Student: A tryptophan sits in a loop at this site on the target, a DUF4440 domain-containing protein from Actinomycetes. How does a 72-residue minibinder meet it?

The target is: MDTETGTRTHAADLEAIRAVVATVERSQQRKDPDAFLALFRPDAVWTTAHGKVLIGLDAISAFTRTVLPAADWSGQVTYEVAHVLFIRPDVAAVKIRQRYLAPDEESEGAPLYVMSRDDDGRWLLTAGQNTEVVES

The starting binder is: MDIVRYRLGKDMTVIRNRRTRTLDVYYKGNYYRFRYDDDNDDFTDLRLEIKDGDADPEEVRSALLYKLMKGM

Tutor: That is the target's W73, and the binder's Y66 rests against it. The binder's helix and final residue make most of the contacts, while its first strand covers the target's H50. Every structure and outcome here is predicted by computation, not measured at the bench.

Student: What does K67R do in the binder's helix?

Tutor: K67 only grazes the target's H50. The change is predicted to be harmless but no real gain, so the starting design remains the incumbent. Arginine just brushes the target's E105, suggesting a peripheral position, although the binder's D42 loses its salt bridge to the target's K52.

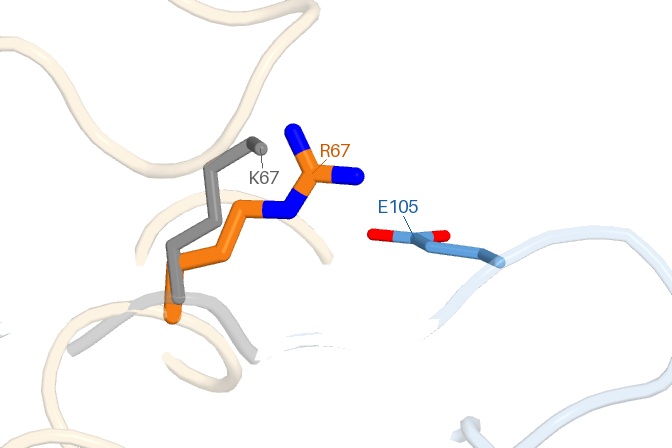
K67R near the target's E105, with the old side chain gray, the new one orange and target residues blue. These views use one predicted model apiece and draw its polar contacts as dashes; the text follows the consensus of the predictions, so the two can differ.

Student: And K70R with M72I?

Tutor: K70 lies against the target's Y100, forms a salt bridge with E105 and hydrogen-bonds to S107. M72 nestles among the target's F36, W46 and F63. Computed binding holds about level, and the incumbent stays. Both replacements keep those contacts, probably because they preserve charge and hydrophobicity, respectively.

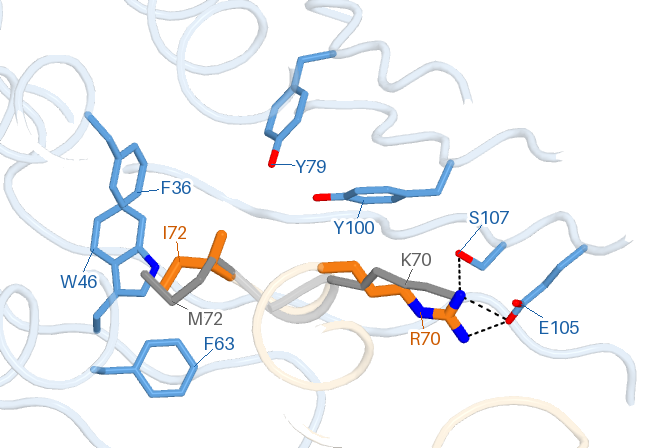
K70R and M72I among the target's F36, W46, F63, Y100, E105 and S107.

Student: What about Y6F with L8A?

Tutor: Both original residues lean on the target's H50. The mutant is expected to bind about equally well and is not kept. F6 still covers H50 while A8 hardly reaches it; new packing elsewhere may compensate.

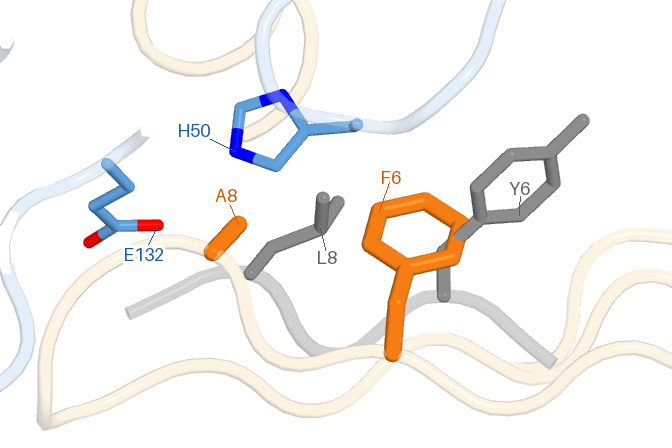
Y6F and L8A beside the target's H50 and E132.

Student: How does D41N with M72L fare?

Tutor: D41 has no lasting contact, and M72 occupies the target's aromatic cluster. Computed binding goes up sharply, making this the incumbent. L72 meets the target's F36, F63 and T64, and N41 skims A62. The binder's F43, L68 and M69 also gain packing. Leucine may seat the helix better, or removing a charge may help, but neither change is isolated.

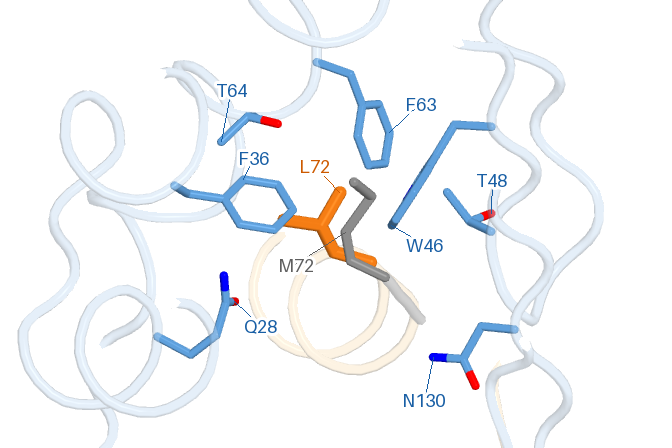
M72L among the target's F36, W46, F63 and T64.

Student: What follows from K70F with L72S?

Tutor: K70 holds its earlier partners plus a backbone hydrogen bond to the target's Q98, while L72 sits against the aromatics. The pair is predicted to impair binding severely and is dropped. No reliable pose emerges, so blaming the lost charge or lost hydrophobic bulk is conjecture.

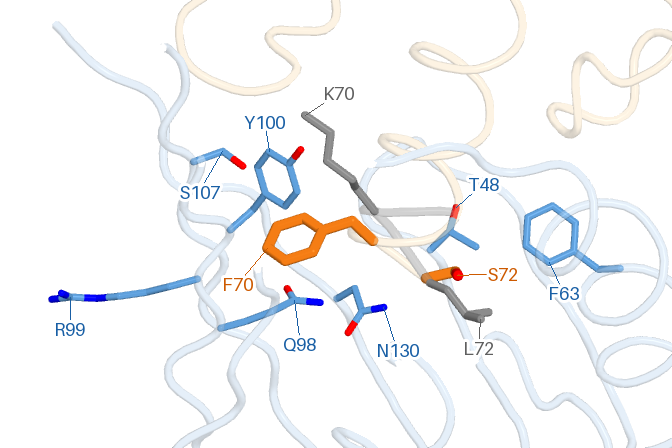
K70F and L72S with the target's F63, Q98, Y100 and N130.

Student: And L68F?

Tutor: L68 touches the target's F63 and V67. This mutant is expected to be a weaker binder, so leucine stays. Phenylalanine keeps F63 but loses V67, perhaps because a flat ring fits poorly between them.

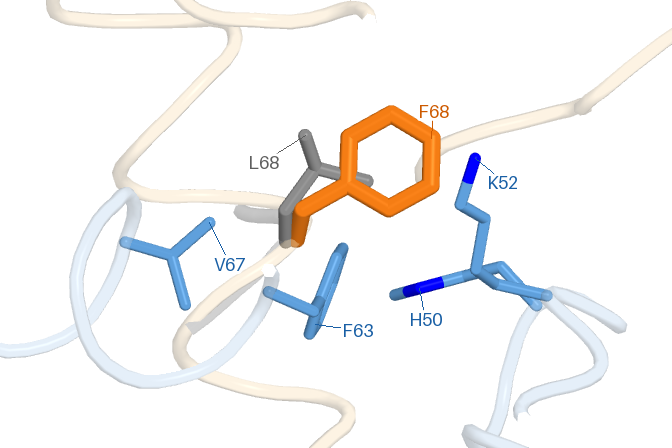
L68F near the target's H50, K52, F63 and V67.

Student: What does K70L do alone?

Tutor: K70's side chain engages the target's Y100, E105 and S107. Computed binding goes down steeply, and lysine stays. Leucine still lies against Y100 but loses the salt bridge and the bond to S107. Since arginine is tolerated, a positive tip seems important.

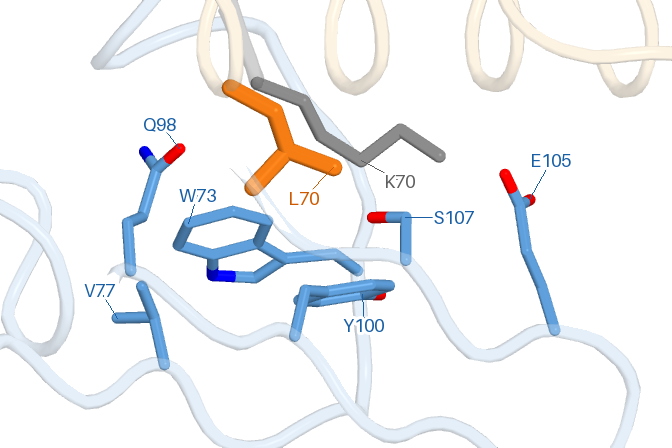
K70L among the target's W73, Q98, Y100, E105 and S107.

Student: What about T44K, in a binder loop?

Tutor: T44 hydrogen-bonds to the target's T66. The change is predicted to stabilize the complex greatly and joins the incumbent. Lysine scarcely reaches T66, but the binder's N41 now bonds to it and to the backbone of the target's A62. The benefit may be indirect, through a better-seated loop.

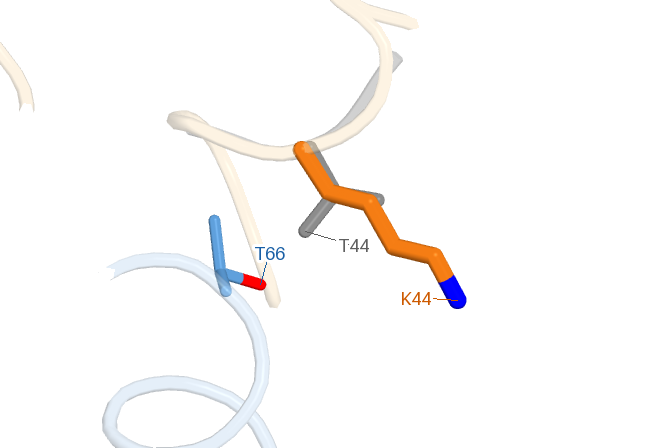
T44K beside the target's T66.

Student: And L68S?

Tutor: L68 still spans the target's F63 and V67. Serine is predicted to be harmful and is not kept. It retains only V67. Both replacements tried here lose one partner, suggesting that leucine's size and shape let it reach both.

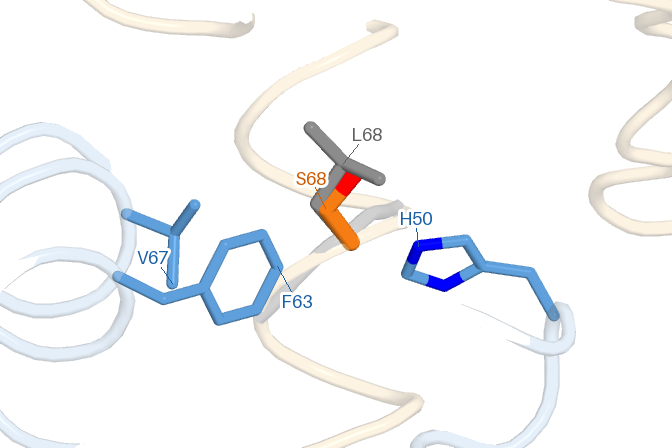
L68S near the target's H50, F63 and V67.

Student: What happens with G71Q?

Tutor: G71's backbone hydrogen-bonds to the target's A49 backbone and to N130. Computed binding goes down, so glycine remains. Glutamine keeps the A49 bond and adds bonds to the target's H50 and E132, but loses N130. Glycine probably allows a close approach that the added contacts cannot replace.

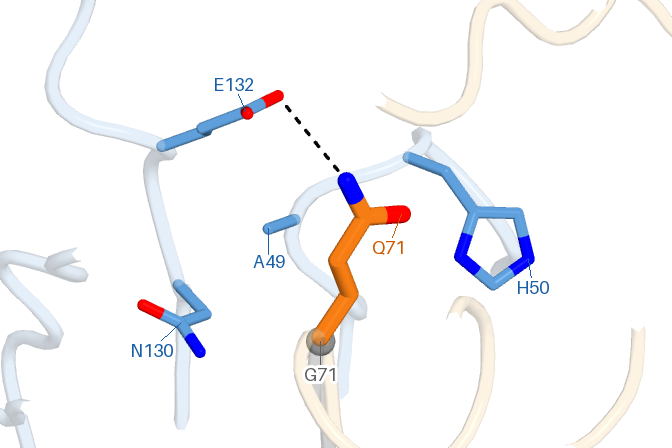
G71Q among the target's A49, H50, N130 and E132.

Student: How about D42V?

Tutor: D42 pairs with the target's positively charged K52. This mutant is expected to be a much weaker binder and is set aside. Valine finds no steady partner, and the binder's Y6 leaves the target's H50. The salt bridge may matter, but the K67R mutant loses it harmlessly, so loop shape may contribute too.

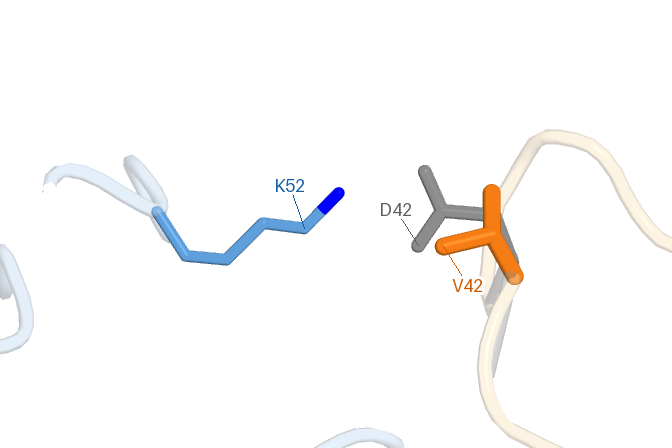
D42V beside the target's K52.

Student: And K44I?

Tutor: K44 makes only glancing contact with the target's T66. The change is predicted to destabilize the complex greatly, so lysine stays. Isoleucine has no stable contact, the binder's Y6 and L8 leave the target's H50, and its D38 and N41 engage the target's K52. A hydrophobic residue here may shift the whole pose.

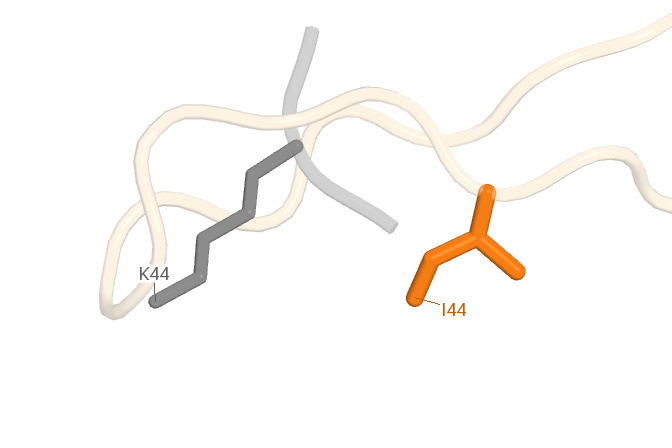
K44I, with the old binder laid onto the new pose and no target residue close enough to draw.

Student: What of D39P with L48V?

Tutor: Neither original residue has a steady hold on the target. Computed binding is essentially unchanged, and the incumbent stands. The replacements also stay clear, which probably explains the tolerance.

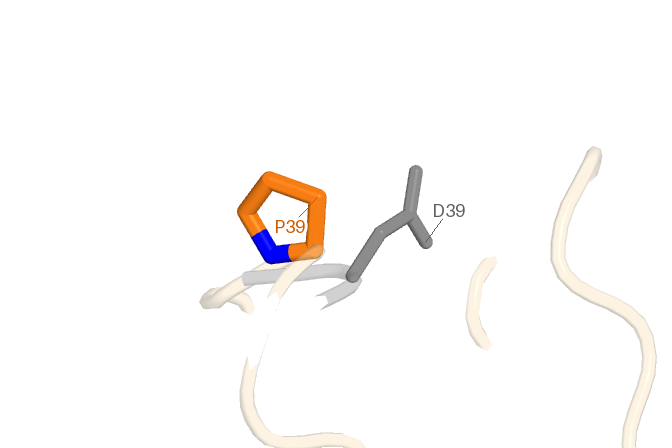
D39P, with no target residue near enough to show.

Student: And G9S with D42P?

Tutor: G9 lightly touches the target's E132, and D42 bridges to the target's K52. The pair is predicted to impair binding and is discarded. Serine loses contact, and proline merely grazes K52. Lost charge or altered loop geometry could be responsible; the two changes cannot be separated.

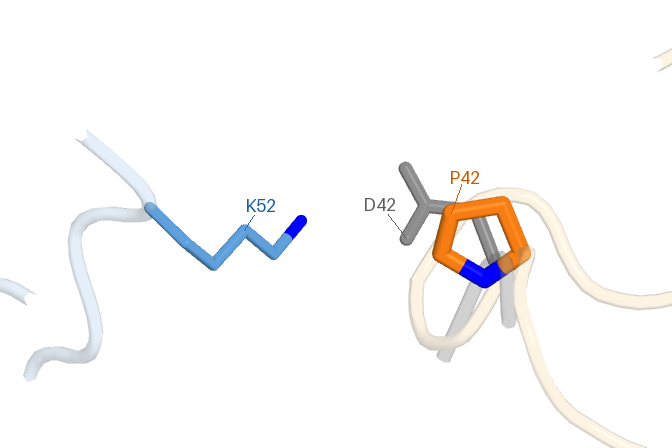
D42P next to the target's K52.

Student: What does N41H do?

Tutor: N41 rests on the target's A62 and hydrogen-bonds to its backbone and to T66. Computed binding goes down, so asparagine is retained. Histidine hardly touches A62 and makes neither bond, suggesting that the compact amide suits this spot better than a ring.

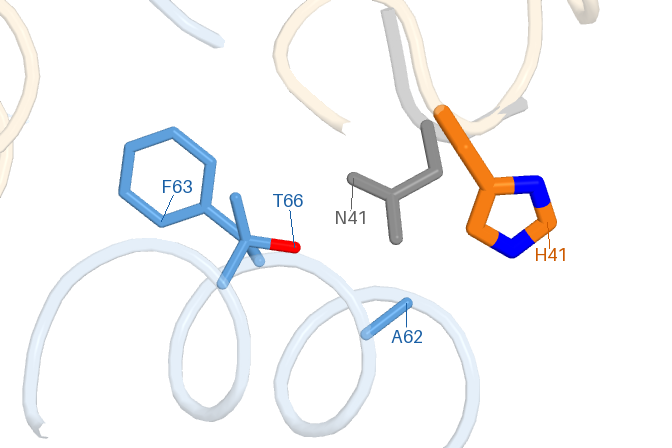
N41H near the target's A62, F63 and T66.

Student: How does Y6A with L8F turn out?

Tutor: Y6 and L8 both cover the target's H50. The pair is predicted to be very harmful and is not adopted. F8 keeps that contact, but A6 loses it. With the earlier Y6F and L8A mutant tolerated, position 6 may need a ring, though crowding by F8 is also possible.

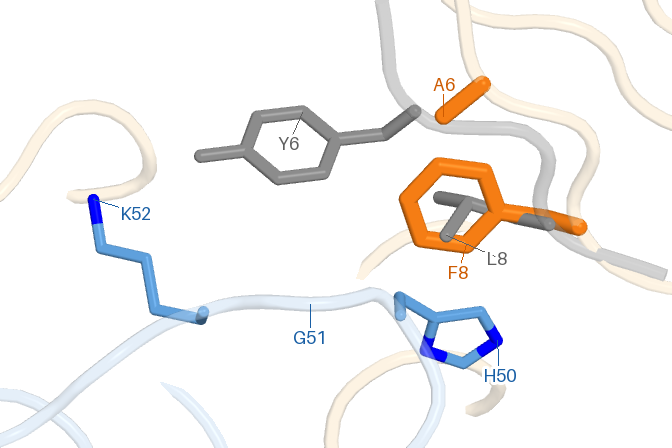
Y6A and L8F beside the target's H50, G51 and K52.

Student: And Y66K?

Tutor: Y66 lies against the target's A71, W73 and E105, hydrogen-bonding to the last two. The change is predicted to improve binding and enters the incumbent. Lysine stays against W73 and forms a salt bridge with E105, while the binder's M69 and K70 also reach W73. Its hydrocarbon stem and charged tip plausibly suit a ring beside an acid.

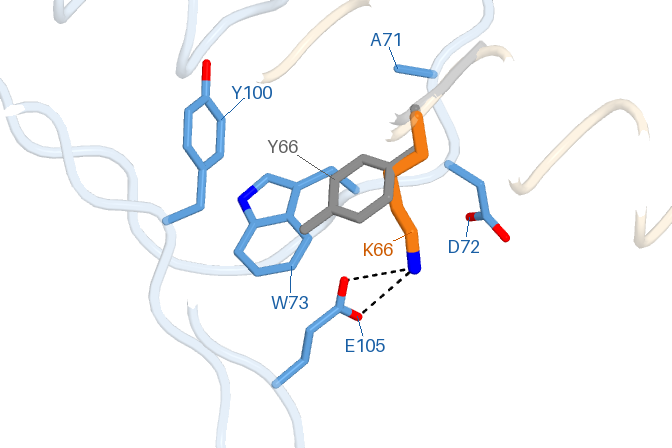
Y66K among the target's A71, D72, W73, Y100 and E105.

Student: What about M69Y?

Tutor: M69 fits among the target's V67, L68, A71, W73 and Y100. Computed binding goes down sharply, so methionine stays. Tyrosine bonds to the backbone of the target's Q28 but gives up V67 and A71, and the binder's K70 and L72 lose backbone hydrogen bonds. The rigid ring probably displaces the helix end.

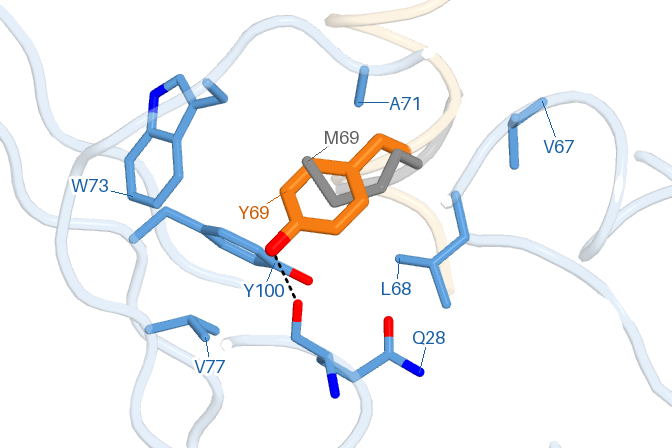
M69Y among the target's Q28, V67, L68, A71, W73 and Y100.

Student: Which design comes out best overall?

Tutor: The one carrying D41N, T44K, Y66K and M72L, which is expected to be a far stronger binder than the start and has a confidently modelled interface.

Its sequence is: MDIVRYRLGKDMTVIRNRRTRTLDVYYKGNYYRFRYDDDNNDFKDLRLEIKDGDADPEEVRSALLKKLMKGL

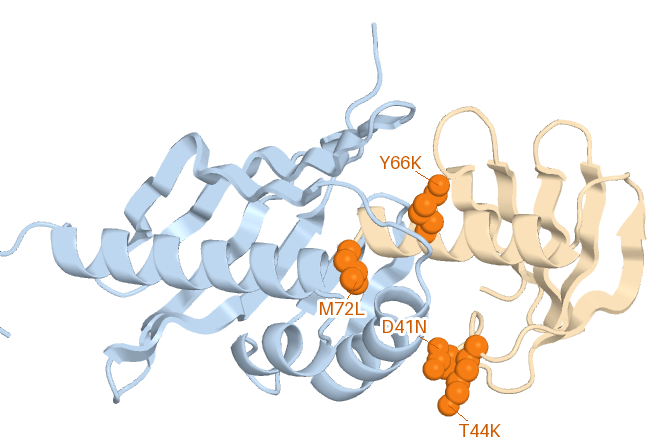
The whole final complex, with the target pale blue, the binder pale orange and side chains that differ from the start as orange spheres.

Student: So what does this target want from a binder?

Tutor: The predictions favor a helix ending in well-fitted, nonaromatic hydrophobic residues: leucines at 68 and 72 against the target's F63 and V67, and flexible methionine at 69 reaching W73 and Y100. They favor long, positive side chains at 66 and 70 beside the target's E105, and glycine at 71 for backbone bonds to A49 and N130.

Outside the helix, they favor a polar binder loop with N41 facing the target's A62 and T66, aspartate at 42 near the target's K52, and lysine at 44. An aromatic residue at 6 seems worth keeping, though that evidence comes from paired changes. They disfavor rings at 41, 68 and 69, serine at 68, glutamine at 71, and hydrophobic replacements at 42, 44 and 70.